# Substitutions in a nanobody against a CoA-binding domain-containing protein

The starting design was a 112-residue nanobody (VHH) with no reliably predicted position on its target, a CoA-binding domain-containing protein. Every structure and binding effect described here was computed, and none was measured.

Target sequence: MSEAPRINATDEEIERLLKEAKVVAVVGVSRDPTKASHIVAQYLRQHYRTYFVNPNADEIMGEKCYPSLKALPEVPDIVDVFRPPNAVPPVVDDAIEVGAKAVWLQLGIVNDAAAQKARDAGLTVVQDRCLMVEHQRLRSAGKL

Starting nanobody: EVQLVESGGGLVQAGGSLRLSCVASGISLYNRVVAWYRQPPGNERDWVATIYFNVTLYADSVKGRFTVSRDNAKNTLYLQMNSLEPEDTATYYCWDDEKEIWGQGTLVTVSS

Modelled complex:
Amino acid sequence: MSEAPRINATDEEIERLLKEAKVVAVVGVSRDPTKASHIVAQYLRQHYRTYFVNPNADEIMGEKCYPSLKALPEVPDIVDVFRPPNAVPPVVDDAIEVGAKAVWLQLGIVNDAAAQKARDAGLTVVQDRCLMVEHQRLRSAGKL
Amino acid sequence: EVQLVESGGGLVQAGGSLRLSCVASGISLYNRVVAWYRQPPGNERDWVATIYFNVTLYADSVKGRFTVSRDNAKNTLYLQMNSLEPEDTATYYCWDDEKEIWGQGTLVTVSS
């Protein structure tokens, strides 16, 4: 399929995204405190209005879980994805449909075909990076 | 081959302190979720603490008394346990989420 450079936002685009975003949806959040999705979601709640998407749970960390992005009460700026690569395409499709500004595939998660689709639709795309780590780095540099 | 090896357990008086170590081989501990669990005698394993990059989480029962940390150069996870109580008596296990593996455990006994 596609060769060459992985589809990914620049550091400058990431900085702008994290400065301007107000609403984050975490897709694939877990109630298990030893999962990255739990840890990152807990961090993001401290900095953004954060929604949890998990059709297999009613509540996590005392917060309502929504069955899908389409069920959210507002459009997220960032869709933060903790799903295996083969489950990414339908999440990207939903993110485009609801009008999200960005799709962020967390560390270890890459799907260049889905990323290209999101980019073609005008979304900012980040792959294989941890949103929490990038946010912390920018905070420590005085940029957030 | 991925291995996690716990050490540092022993007998300690209530109110005392103990530092557990978990040395990893075959993986780097930095960019993965690693955790401490404990199994009190006759009970199931309970979660104790988690570290992912520089973020830590703690079970309510140990918050303020236990500190999880990581030394990346030594590829070692630590659990500093202060103000120990008899209820902290357990075998302590290191856990790696990505590989879903446990260490062999190290026994901590807190005497009255």
């Amino acid at each position: 399929m596609s060769e060459a450079p992985r589809i990914n936002a620049t550091d400058e685009e990431i900085e702008r995204l994290l400065k301007e975003a107000k609403v984050v949806a975490v897709v694939g959040v877990s109630r298990d405190p030893t999962k990255a999705s739990h840890i990152v979601a807990q961090y993001l709640r401290q900095h953004y209005r954060t929604y949890f998407v998990n059709p297999n749970a009613d509540e996590i960390m005392g917060e309502k879980c929504y069955p899908s992005l389409k069920a959210l009460p507002e459009v997220p700026d960032i869709v933060d994805v903790f799903r295996p690569p083969n489950a990414v395409p339908p999440v990207v499709d939903d993110a485009i449909e609801v009008g999200a500004k960005a799709v962020w595939l967390q560390l270890g998660i890459v799907n260049d075909a889905a990323a290209q689709k999101a980019r073609d639709a005008g979304l900012t795309v980040v792959q294989d990076r941890c949103l929490m780590v990038e946010h912390q780095r920018l905070r420590s540099a005085g940029k957030l | 081959e991925v291995q996690l090896v716990e050490s540092g357990g022993g007998l300690v008086q209530a109110g005392g302190s103990l530092r557990l170590s978990c040395v990893a081989s075959g993986i780097s501990l930095y960019n993965r979720v690693v955790a401490w669990y404990r199994q009190p005698p006759g009970n199931e394993r309970d979660w104790v603490a988690t570290i992912y990059f520089n973020v830590t989480l703690y079970a309510d029962s140990v918050k303020g008394r236990f500190t999880v940390s990581r030394d990346n150069a030594k590829n070692t996870l630590y659990l500093q346990m202060n103000s120990l109580e008899p209820e902290d008596t357990a075998t302590y296990y290191c856990w790696d989420d990505e590989k879903e593996i446990w260490g062999q455990g190290t026994l901590v006994t807190v005497s009255s």

Residues are numbered sequentially along each chain, without an antibody numbering scheme. Each candidate was built from the running best and compared with it.

## Y58L

The binder's Tyr58, in CDR2, had no assignable contacts while the pose was unsettled. With leucine there, predicted affinity rose, and this candidate became the running best. Leu58 made no consistent contact with the target, so any benefit was probably indirect.

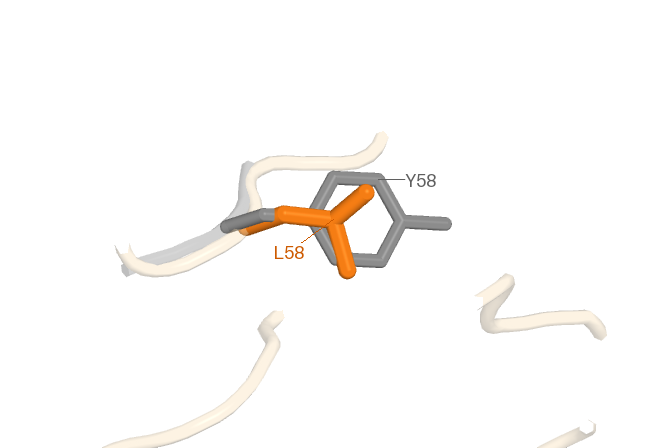
Y58L, with no target residue near enough to draw; close-ups show old side chains in gray, new ones in orange and target residues in blue. Each close-up shows one of several predicted models, with close polar atoms joined by dashes; the text follows the consensus of the predictions, so the two can differ.

## A35L/T50A

The binder's Ala35 (CDR1) grazed target Thr34, while its Thr50 (CDR2) hydrogen-bonded to the backbone of target Pro33. Replacing both was computed to be strongly unfavorable, and the pair was dropped. The nanobody no longer had a dependable pose. Alanine lacks threonine's hydroxyl and leucine may have crowded the interface, but the two effects could not be separated.

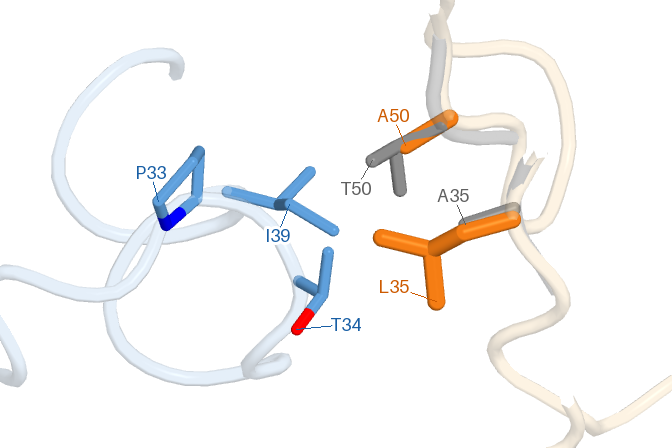
A35L/T50A laid onto the earlier pose, with target Pro33, Thr34 and Ile39.

## S28T/E98R

Neither Ser28 in the binder's CDR1 nor Glu98 in its CDR3 touched the target consistently. The modelled interface improved, and both substitutions were carried forward. The new residues also lacked steady contacts, leaving the gain unexplained and attributable only to the pair.

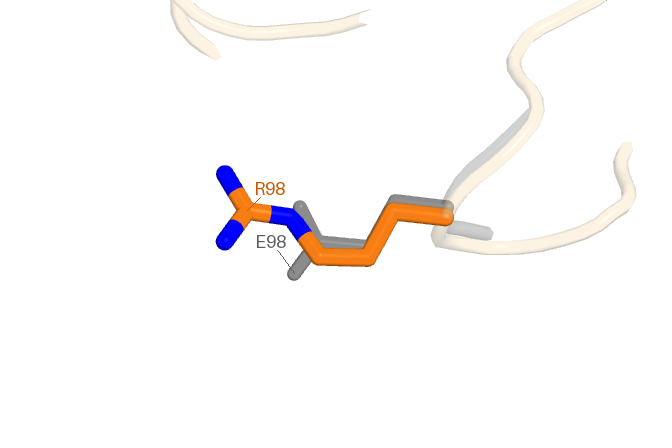
E98R, with no target residue close enough to appear.

## N31D

The binder's Asn31, in CDR1, brushed target Leu107. Predicted affinity was essentially unchanged with aspartate, and asparagine stayed. Asp31 made the same glancing contact, suggesting that this position was peripheral enough to tolerate a negative charge.

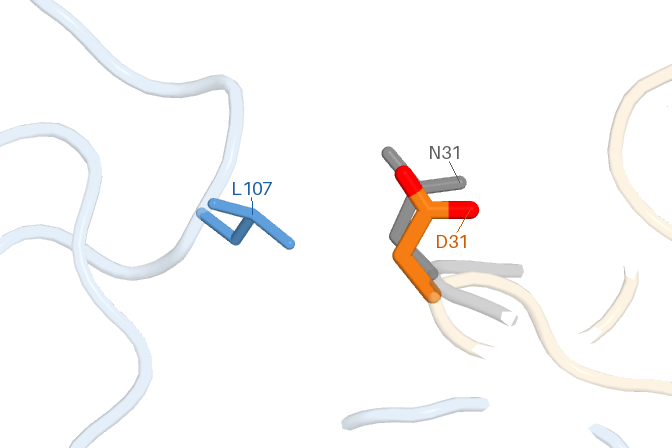
N31D beside target Leu107.

## N54G

In the binder's CDR2, Asn54 hydrogen-bonded to Gln136 on a target helix. Glycine made predicted affinity fall sharply and was rejected. The pose became uncertain. Removing the side chain eliminated its polar contact and may also have loosened the loop, since glycine allows unusual backbone freedom.

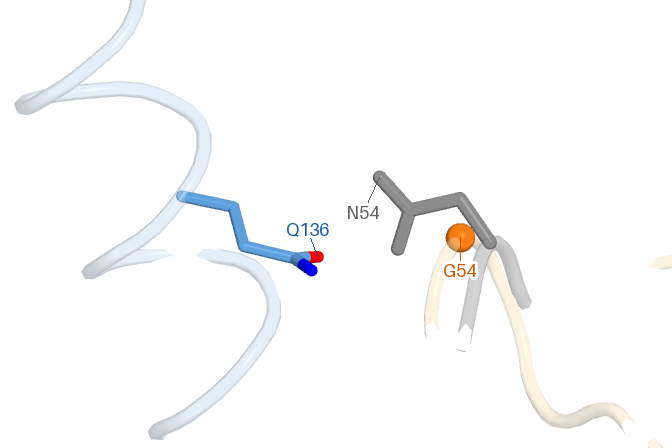
N54G beside target Gln136.

## T50L

This substitution changed only the binder's Thr50, the hydrogen-bond partner of the target's Pro33 backbone. The modelled interface deteriorated severely, so threonine remained. No reliable pose emerged. Leucine is bulkier and, like the alanine tried earlier, has no hydroxyl, which pointed to a need for a small hydrogen-bonding side chain.

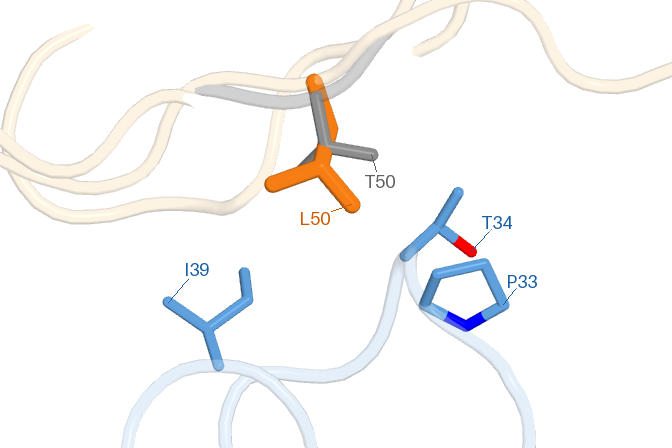
T50L superimposed on the earlier pose, with target Pro33, Thr34 and Ile39.

## F53M

The binder's Phe53, in CDR2, lay against target Leu107, Cys130, Met132 and Val133. Predicted affinity was much lower with methionine, which was discarded. The nanobody could no longer be placed with confidence. Methionine is also hydrophobic, so this nonpolar patch probably favored the broad, rigid ring over a flexible chain.

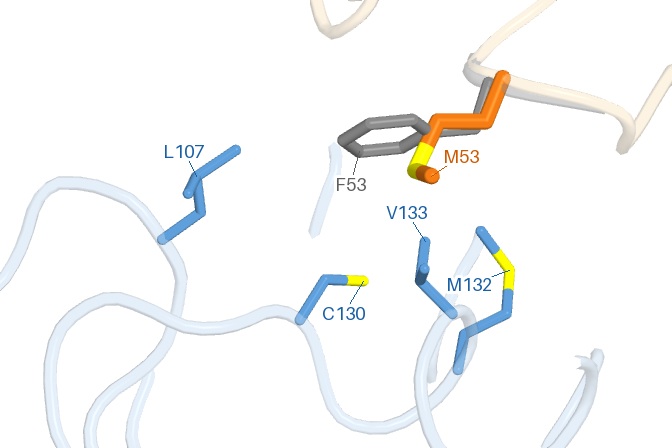
F53M laid onto the earlier pose, with target Leu107, Cys130, Met132 and Val133.

## D97G

Asp97 in the binder's CDR3 formed a salt bridge with target Lys35. Changing it to glycine left predicted affinity about level, and the running best kept aspartate. Gly97 had no lasting target contact. The bridge apparently added little, as is common when charged groups can interact with water instead.

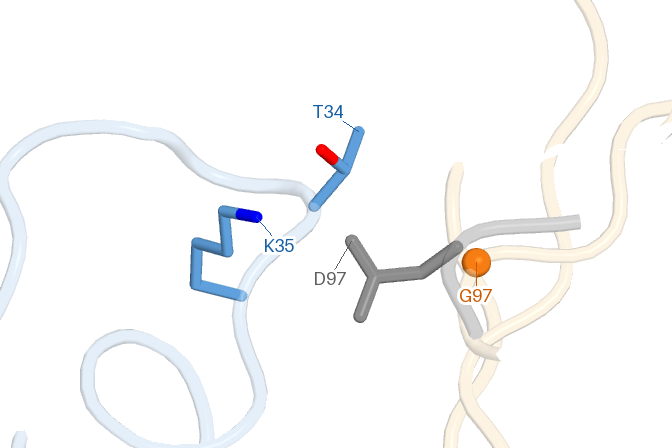
D97G near target Thr34 and Lys35.

## E100K

The binder's Glu100, also in CDR3, had no regular contact with the target. Reversing its charge was computed to be strongly favorable, giving a new running best. Lys100 sat near target Lys35, a like-charge pairing that would ordinarily repel, while the binder's Asp97 gained packing against that same target lysine. The loop may have settled differently, but the contacts did not fully explain so large a gain.

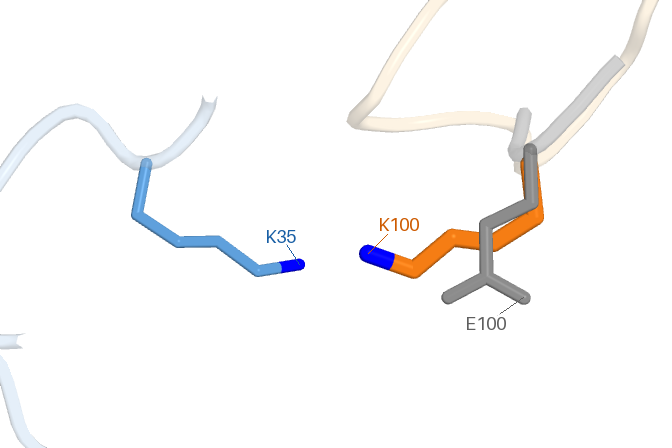
E100K near target Lys35.

## L57P

Leu57 in the binder's CDR2 rested against target Pro33. With proline, predicted affinity dropped steeply, and leucine was retained. Pro57 only skimmed target Pro33 and Ile39. The binder's Val33 also lost its packing with target Thr34 and Ile39, and its framework Tyr37 lost target Thr34. Proline's short reach and constrained backbone may have shifted the whole binding face.

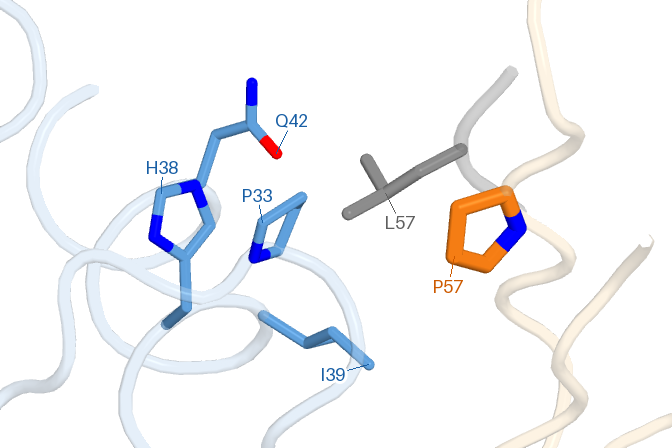
L57P with target Pro33, His38, Ile39 and Gln42.

## F53K

Here lysine replaced the binder's Phe53, which covered target Leu107, Cys130, Met132 and Val133. The change was computed to be highly unfavorable and was set aside. The pose was again unresolved. Like methionine, lysine lacks the ring, and its charge would be costly to bury against nonpolar residues.

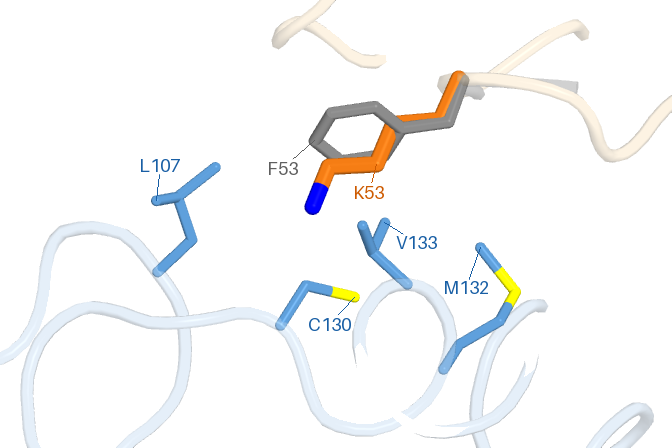
F53K overlaid on the earlier pose, with target Leu107, Cys130, Met132 and Val133.

## Y52P

The binder's Tyr52, in CDR2, packed against the target's helical residues Ala36, Ile39 and Met132. The modelled interface deteriorated greatly with proline, so tyrosine stayed. No trustworthy placement remained. Proline removes both the aromatic surface and a backbone NH, so lost packing, a distorted loop or both could have been responsible.

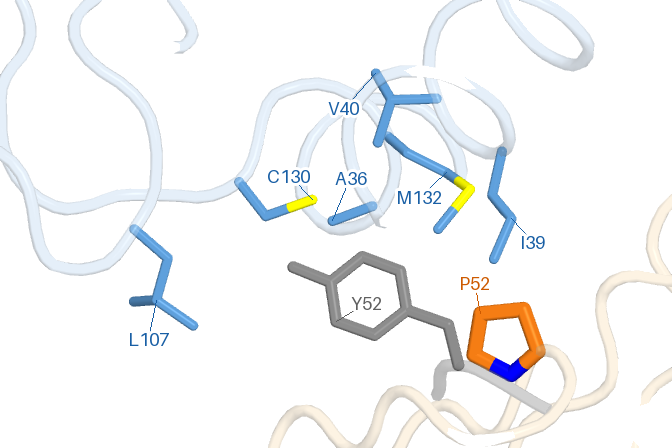
Y52P with target Ala36, Ile39, Val40, Leu107, Cys130 and Met132.

## L57K/R98K

The binder's Leu57 leaned on target Pro33, and its Arg98 by now lightly touched target Leu107. Predicted affinity was far lower with lysine at both positions, and neither was kept. Lys57 hydrogen-bonded to target Gln42, while Lys98 had no steady contact. The binder's Val33 and Tyr37 lost the same packing as with L57P. That parallel suggested that Leu57 helped seat the nanobody, although R98K may have contributed.

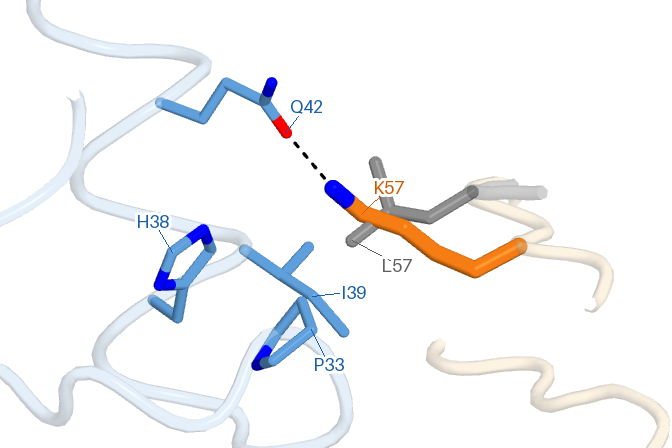
L57K with target Pro33, His38, Ile39 and Gln42.

## V33L

Val33 in the binder's CDR1 nestled against target Thr34, Ala36 and Ile39. The slightly larger leucine caused a large fall in predicted affinity and was not adopted. Leu33 touched target Thr34, Lys35 and Ala36, but no longer Ile39. The binder also lost Thr50's hydrogen bond to target Pro33 and Asp97's packing on target Lys35. The extra length probably pushed neighboring contacts out of alignment.

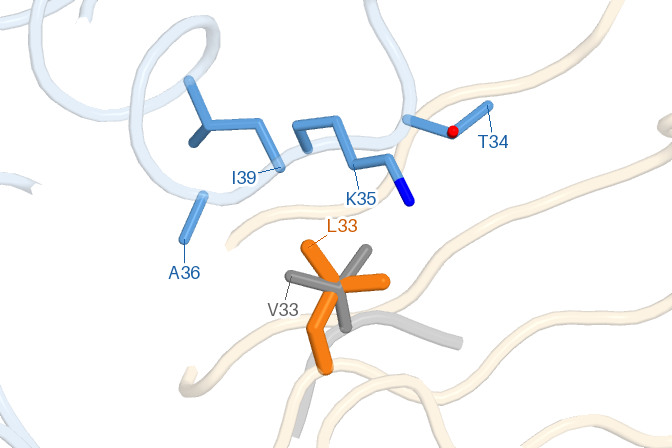
V33L among target Thr34, Lys35, Ala36 and Ile39.

## T50S/N54Q

The binder's Thr50 and Asn54 hydrogen-bonded to the target's Pro33 backbone and Gln136, respectively. Predicted affinity was higher with serine and glutamine, and the pair joined the running best. Ser50 preserved the backbone bond, Gln54 only grazed target Gln136, and the binder's Trp95 gained packing on target Thr34.

Neither substitution could be credited alone. Still, serine fitted the apparent preference for a small hydroxyl side chain at position 50. The bond to target Gln136 seemed dispensable here, making loop flexibility a plausible reason for the earlier glycine result.

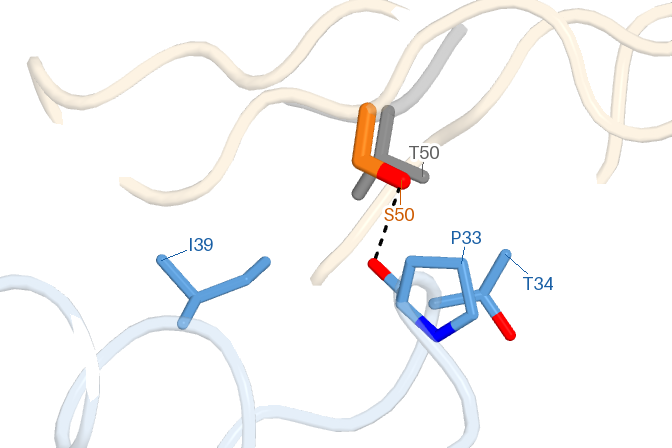
T50S with target Pro33, Thr34 and Ile39.

## The final design

The best design overall carried S28T/T50S/N54Q/Y58L/E98R/E100K. It had a confidently modelled interface and much higher predicted affinity than the start.

Final nanobody: EVQLVESGGGLVQAGGSLRLSCVASGITLYNRVVAWYRQPPGNERDWVASIYFQVTLLADSVKGRFTVSRDNAKNTLYLQMNSLEPEDTATYYCWDDRKKIWGQGTLVTVSS

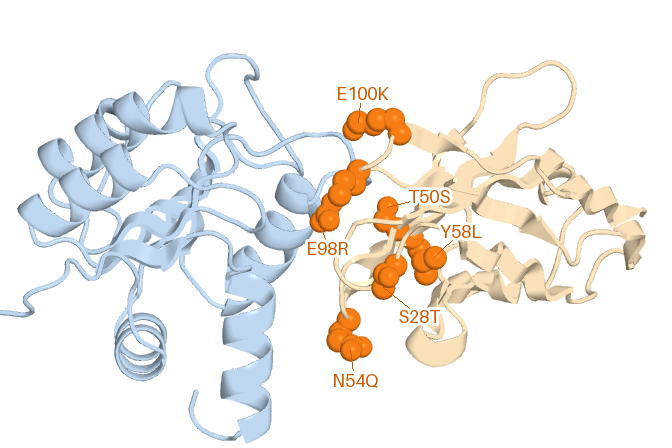
The final complex, with the target in pale blue, the binder in pale orange and side chains that differ from the start as orange spheres.

## What this target wants from a binder

The predictions favored aromatic residues in the binder's CDR2 over the target's nonpolar surface: Tyr52 against Ala36, Ile39, Val40 and Met132, and Phe53 against Leu107, Cys130, Met132 and Val133. The binder's aliphatic Val55 and Leu57 added packing on target Ile39.

Around the target's Pro33–Lys35 loop, they favored a close fit, with compact valine at binder position 33 and a small hydroxyl side chain at 50 to reach the Pro33 backbone. The binder's Trp47 covered target Pro33, and its Tyr37 and Trp95 met target Thr34, though these aromatics were never varied. Lysine was preferred to glutamate at binder position 100, while Asp97's salt bridge appeared optional when tested.

In the binder, the predictions argued against extra bulk at 33, losing the hydroxyl at 50 or the ring at 53, glycine at 54, proline at 52 or 57, and probably lysine at 57.